# Designing a minibinder for a Cellvibrionaceae thioredoxin family protein

Target sequence: MTTETSSPSEKQQDELPLETNSWLSGLRSWLVFGVIATALYFGNVELQTYLGKQAMQKVGFAELTLEQALQIAGEQNKLVLADMSAIWCPSCRKLDREVLSQPIVNKAIKRDYVFVRIEYESAAGKAFQEQYAVSVFPTLLVLNPDGEKIRNIGLTFDKDEFIRRLSL

Starting binder: DHEIEFQKKLLEINKKLADIYDEEMMKIMEEIEEEEKKGEKGKKKVEKLREKSIFYQQVSQLLQMQILLIEFRLAASP

This is the structural model for those sequences.
């Protein structure tokens, strides 16, 4: 009975756990990296969502559906400015910060338009894309109260240029 | 310190790169509008430009994440 328990089993078991730990540590590092990367992605999405909502709250646009905006525009003899935006979209957030939240731009919009924001990834966003044959964001359309497209404002980050395009 | 100055320069470069992608987005939007005037003839190119625009938005999102990380490091510096 040469099963010397002290030397072979303990040393071999130590080596086995170390070898297993080395291989599993590689897998754990990948799993930890994946979890961290996922958290950073969703954290950035939440931050950009918060910043976008906060910028729009400062501007004070009412939350409307497109149907509600069209009805109000008809009653007030105004047009609709429809902004299809994606919550995670950096160009959309830059437009919010540098153009739409600016007091002079906000005033110009409220004078002649009923503003509506449509989330690109929502059901309303999909319907908007189909109805107006648009698929890029941000897209800003001028609509009459019947919902017909009059023009596309295009993308600009210059507040003075944006106001000029509103007056066309 | 030298590290703070390097981080500030890196921040400036990333912001300029983000501006370049914003300018490219404006050009894509103009090109889509022009191709849409062609009706059915421009439809295939509009699809390509749409895919390009989504890719540019995704790249810009990564740039914004890098900018935020640099700003966080700078704010955490004494």

All structures and outcomes here are computed predictions, and none has been confirmed by experiment.

## D22W

Q: Is a gain, a loss or no change in binding predicted from D22W?

A: A large loss. In the starting design, our baseline, D22 on the binder's first helix forms a salt bridge with target K94, hydrogen bonds to S91 and rests against F157. Tryptophan removes the charge and adds a bulky ring, and either could be the problem. The mutant cannot be placed reliably on the target, so its contacts are unknown.

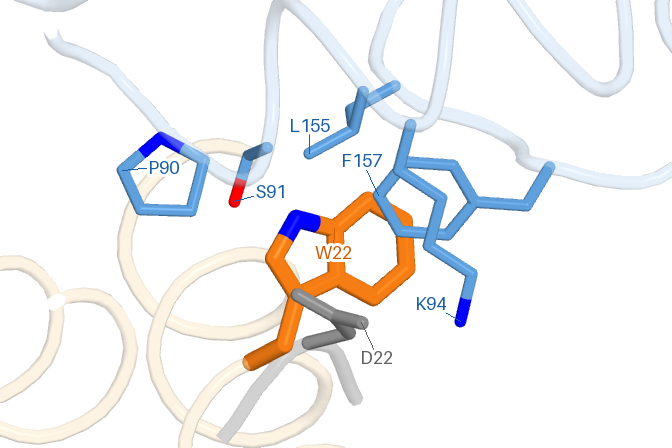
D22W overlaid on the baseline pose, with the old side chain gray, the new one orange, and target residues including S91, K94 and F157 blue. Only one of the repeated predictions is pictured each time, with dashes for its possible hydrogen bonds; the text counts only contacts that most of the models share.

## Q57S

Q: Does Q57S make the modelled binder stickier to the target?

A: No, far less sticky. Q57, on the second helix, lies against the target's loop residues W88 and F137 and hydrogen bonds to S91 and the F137 backbone. Serine is also polar, but probably too short to span this site. No dependable binding pose emerges.

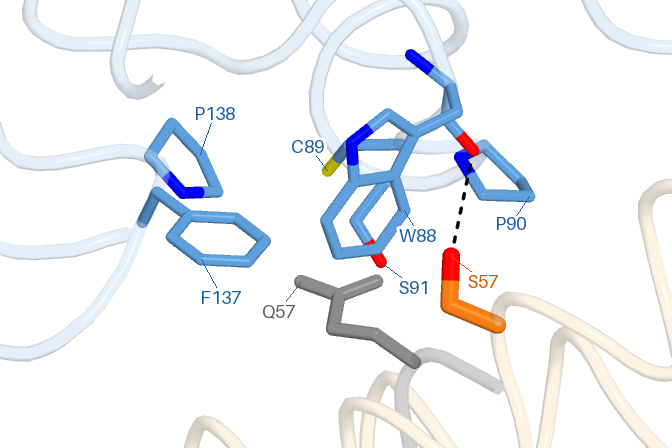
Q57S with target W88, S91 and F137.

## I32T

Q: Can I32T be regarded as beneficial for predicted engagement of the target?

A: Yes, it is beneficial. This first-helix position touches target V136 before and after. Threonine keeps isoleucine's branched shape while being smaller and more polar, which may suit a partly exposed spot, but the contacts do not explain the gain. I32T joins the baseline.

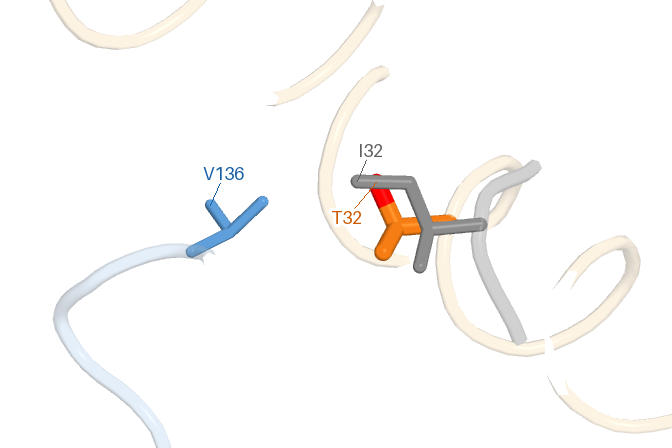
I32T beside target V136.

## E33R and Q61E

Q: Consider E33R with Q61E. Does the pair raise, lower or preserve predicted binding?

A: It lowers it sharply. Binder E33 rests on the target's strand residue N152. Arginine adds a hydrogen bond to that backbone and reaches I153 and G154, but brings its positive charge close to target R165. On the second helix, position 61 shifts from target P90 to W88, while binder Q58 loses touch with W88. Charge repulsion is a plausible cause, though neither mutation is tested alone.

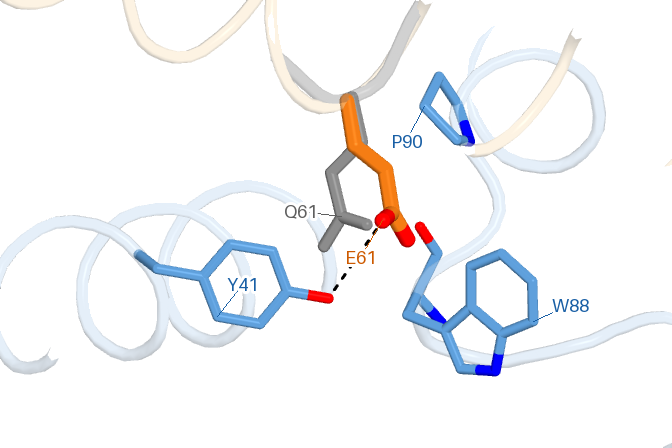
Q61E near target Y41, W88 and P90, with the old binder overlaid on the new pose.

## E36M and Q57V

Q: I need a binder predicted to be at least as good as the baseline. Does E36M with Q57V clear that bar?

A: No, it falls far short. Binder E36 only grazes the target loop from A133 to S135, whereas Q57 hydrogen bonds to S91 and the F137 backbone. Valine's side chain cannot make such bonds, and the mutant has no trustworthy pose. The Q57S result casts suspicion on Q57V, but E36M may contribute.

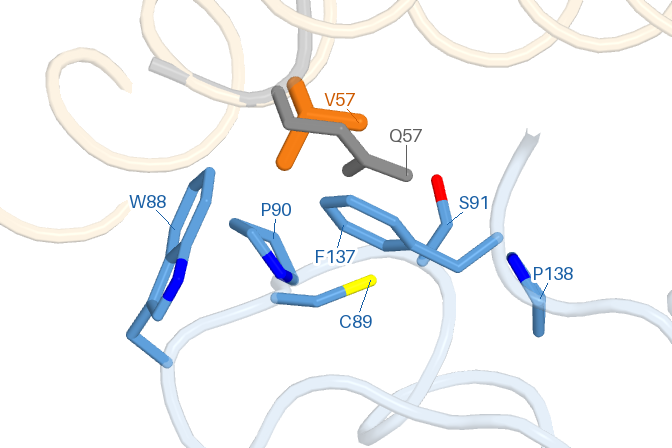
Q57V overlaid on the baseline pose, near target W88, P90, S91 and F137.

## D19E and M29H

Q: Gain, loss or no change in predicted binding from D19E with M29H?

A: A gain. On the first helix, D19 has a salt bridge with target K94, while E19 makes no lasting contact. H29 keeps methionine's packing on target V136 and L155, and adds contact with P138 and a hydrogen bond to its backbone. Elsewhere, binder E36 gains hydrogen bonds to S135, and binder Q61 to the W88 backbone.

Histidine's ability to both pack and hydrogen bond is an appealing explanation, although this mutant cannot separate the two mutations. Both enter the baseline.

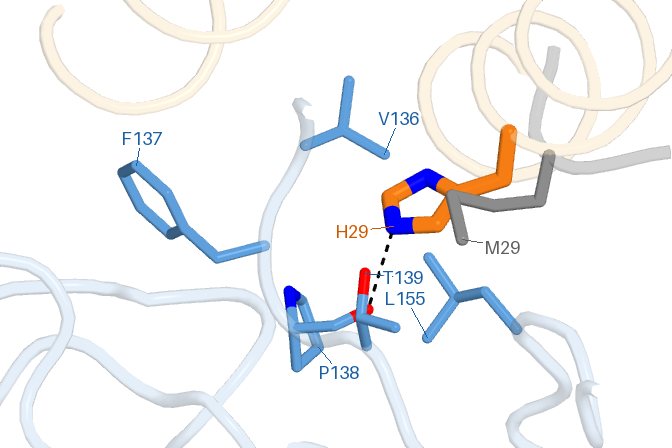
M29H among target V136, P138 and L155.

## R50I and Q57D

Q: Are R50I and Q57D together expected to make the binder stickier?

A: No, much less sticky. Binder R50 skims target Y120, S135 and V136, and isoleucine settles against S135. D57 retains the hydrogen bonds to target S91 but loses the packing on W88 and F137 and the bond to the F137 backbone. Binder I54 also leaves F137, and Q61 loses its bond to W88.

New packing by binder M25 and M26 on target L155 and T156 does not compensate. Aspartate may be too short, and it lacks glutamine's hydrogen bond donor, but R50I could share the blame.

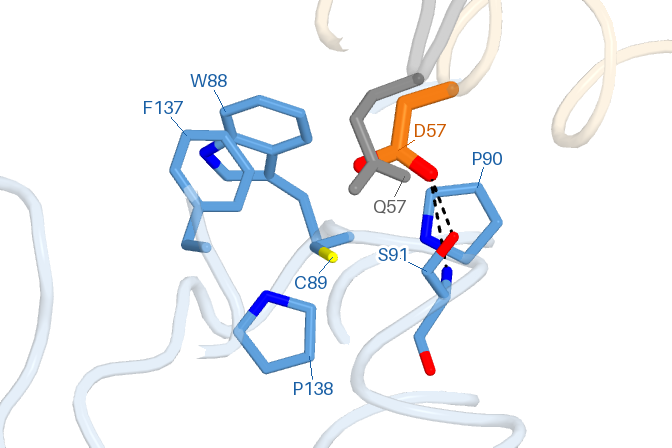
Q57D with target W88, P90, S91 and F137.

## S53Y

Q: Is S53Y beneficial for engaging the target in the model?

A: No, it is inconsequential. S53, on the second helix, hardly reaches target V136. Tyrosine packs against V136 and F137 and hydrogen bonds to the F137 backbone, and binder E33 swaps packing on N152 for a hydrogen bond. However, binder D22 loses its packing on K94 and F157, so gains and losses may cancel. The baseline keeps S53.

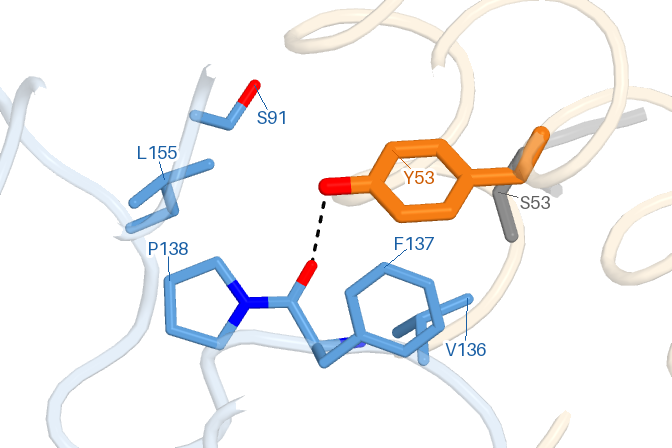
S53Y near target V136, F137 and P138.

## H29M

Q: Consider H29M. Is it predicted to raise, lower or preserve binding?

A: It lowers it greatly. The restored methionine still touches target V136 and L155 and adds T139, but the P138 contact and backbone hydrogen bond disappear. Binder M26 loses F157, and E36 loses its bond to the S135 side chain. New contacts from binder Q61 to Y41 and M65 to L40 do not make up for this.

Because E19 stays in place, this reversal isolates the value of H29, which probably comes from anchoring to the target's loop backbone. H29 stays.

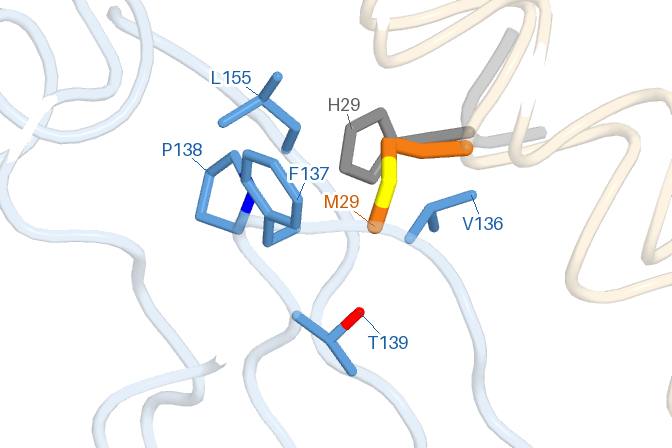
H29M with target V136, P138, T139 and L155.

## E19V

Q: I need predicted binding at least equal to the baseline's. Does E19V deliver?

A: Yes, it matches it. Neither glutamate nor valine at binder position 19 holds a steady contact with the target, which likely explains why removing the charge matters so little. E19 is retained.

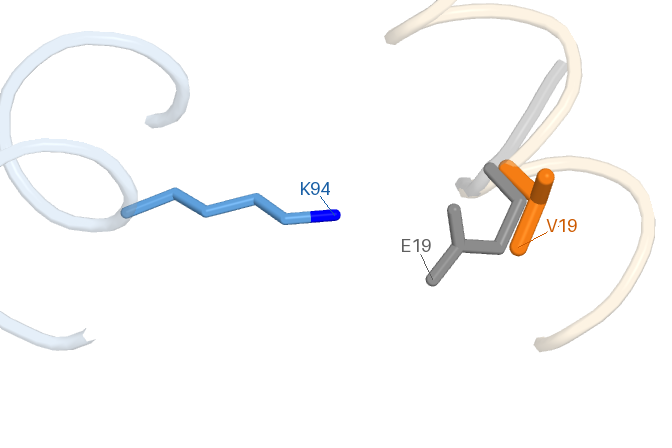
E19V and target K94.

## Q61L

Q: Does the prediction show a gain, a loss or no change from Q61L?

A: Essentially no change. Binder Q61 lies against target Q48, W88 and P90 and hydrogen bonds to the W88 backbone. Leucine gives up W88, keeps Q48 and P90, and meets the helix residue N44, hydrogen bonding to it through the binder's backbone. Binder E36 loses its bond to the S135 side chain. The exchange appears even, and Q61 remains.

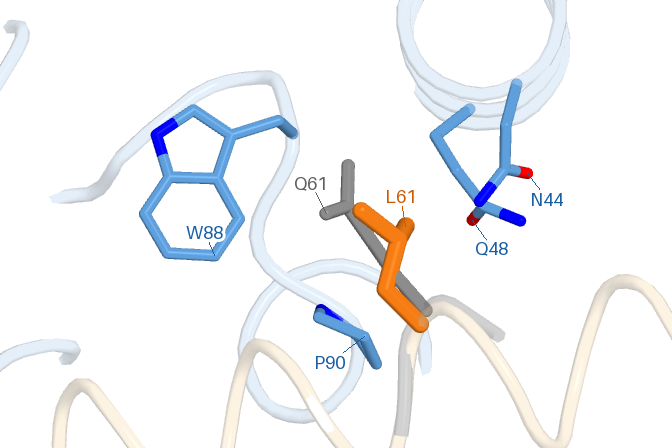
Q61L among target N44, Q48, W88 and P90.

## Q61I

Q: Does Q61I make the binder stickier in the prediction?

A: No, about equally sticky. Isoleucine packs on target W88 and P90 without glutamine's hydrogen bond or Q48 contact, and binder E36 again loses its bond to the S135 side chain. Both bonds therefore seem dispensable. The tolerated residues at 61 are all uncharged and all touch P90. The baseline is unchanged.

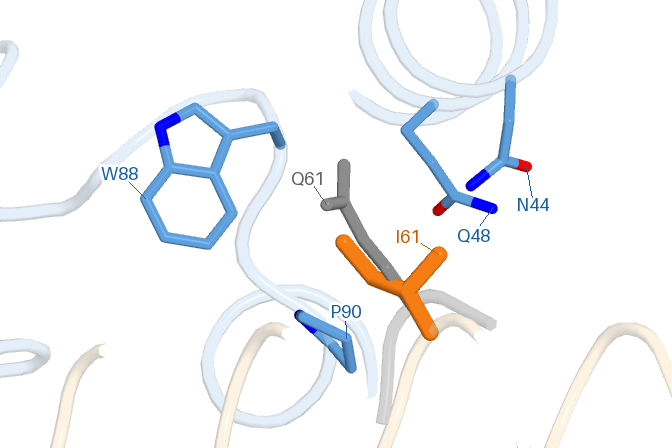
Q61I with target N44, Q48, W88 and P90.

## L68F

Q: Can L68F be counted as beneficial for modelled binding?

A: No, it makes little difference. L68, late in the second helix, touches L47 on a target helix, while the larger phenylalanine finds no consistent partner. This hydrophobic contact probably contributes little, and L68 is kept.

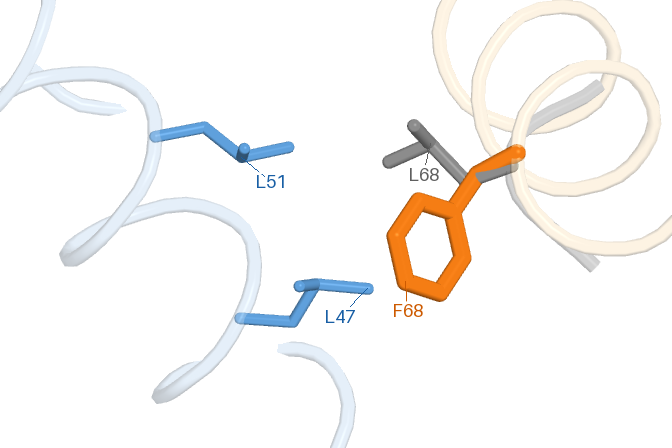
L68F near target L47 and L51.

## Q64D

Q: Consider Q64D. Does it raise, lower or preserve computed binding?

A: It raises it. Q64, on the second helix, only brushes target Q48 and P90. Aspartate forms a salt bridge with R93 on a target helix, so a marginal contact becomes a pairing of opposite charges, the likely source of the gain. Binder M25 also picks up L155, and L68 picks up L51. Q64D joins the baseline.

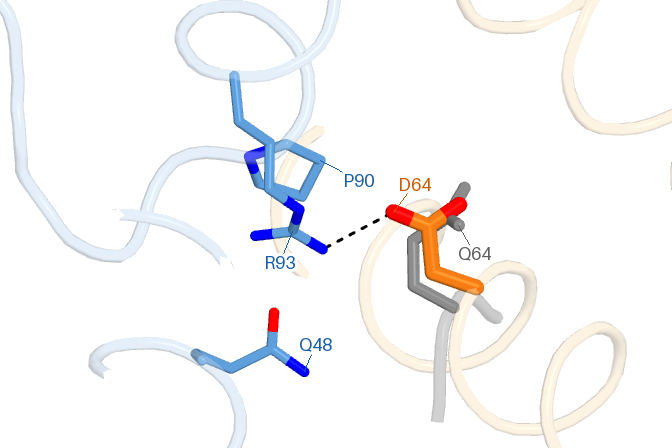
Q64D with target Q48, P90 and R93.

## Q57H

Q: I need a binder predicted to do no worse than the baseline. Does Q57H qualify?

A: Yes, it is about level. Histidine loses glutamine's hydrogen bonds to target S91 and its contact with P90, but still packs on W88 and F137 and bonds to the F137 backbone.

This is nearly the reverse of D57, which holds S91 and loses the aromatic residues. Together with the shorter serine and valine, it suggests that reaching W88 and F137 with a hydrogen bond donor matters more than bonding to S91. Q57 stays.

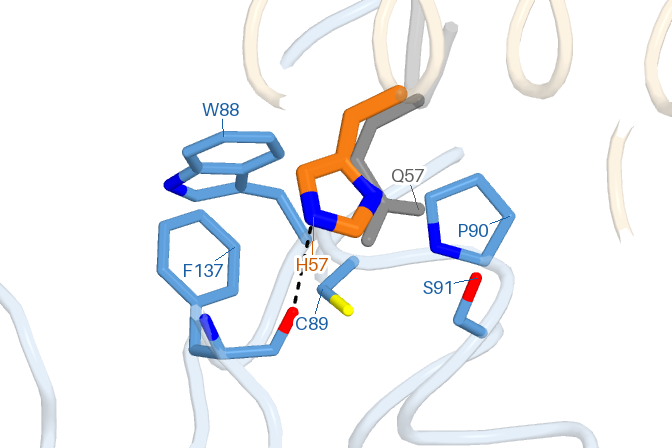
Q57H with target W88, P90, S91 and F137.

## I54H

Q: Gain, loss or no change in expected binding from I54H?

A: No appreciable change. Both side chains at this second-helix position lean on target F137, although binder Q57 loses its packing on W88 in the mutant. A ring seems to cover F137 about as well as a branched hydrocarbon does. I54 is retained.

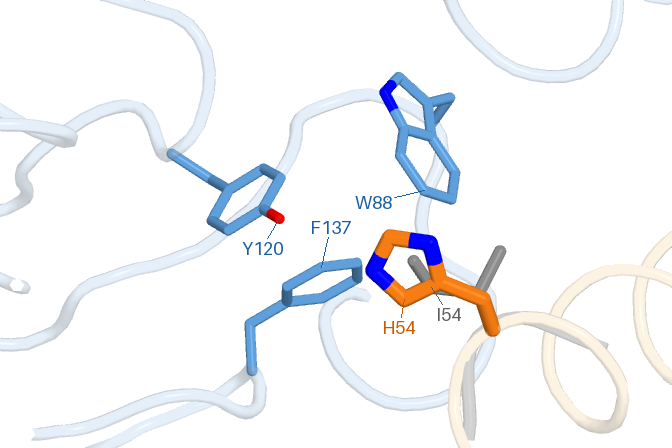
I54H near target W88, Y120 and F137.

## The resulting design

The best design carries D19E, M29H, I32T and Q64D. It is predicted to bind far better than the starting design, with a confidently modelled interface.

Final binder: DHEIEFQKKLLEINKKLAEIYDEEMMKIHEETEEEEKKGEKGKKKVEKLREKSIFYQQVSQLLDMQILLIEFRLAASP

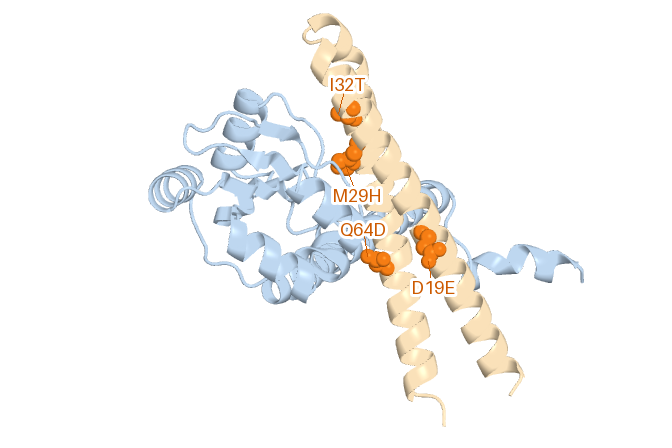
The whole final complex, with the target pale blue, the binder pale orange and the mutated side chains as orange spheres.

## What this target wants

The predictions favor a binder that combines packing with hydrogen bonds to the backbone of the target's V136 to P138 loop. Binder position 29 prefers histidine, which packs on V136 and L155 and bonds to P138. Position 57 accepts glutamine or histidine, both able to reach W88 and F137 and bond to the F137 backbone. Aspartates at binder positions 22 and 64 pair with target K94 and R93.

Around these, binder M25 and M26 cover target L155, and threonine is preferred to isoleucine at 32, beside V136. Binder positions 19, 53, 54 and 68 tolerate the substitutions tried, and 61 accepts glutamine, leucine or isoleucine against P90.

The predictions argue against tryptophan at 22, methionine at 29 and short side chains at 57. They also suggest caution with arginine at 33, near target R165, and glutamate at 61, although those are tested only together.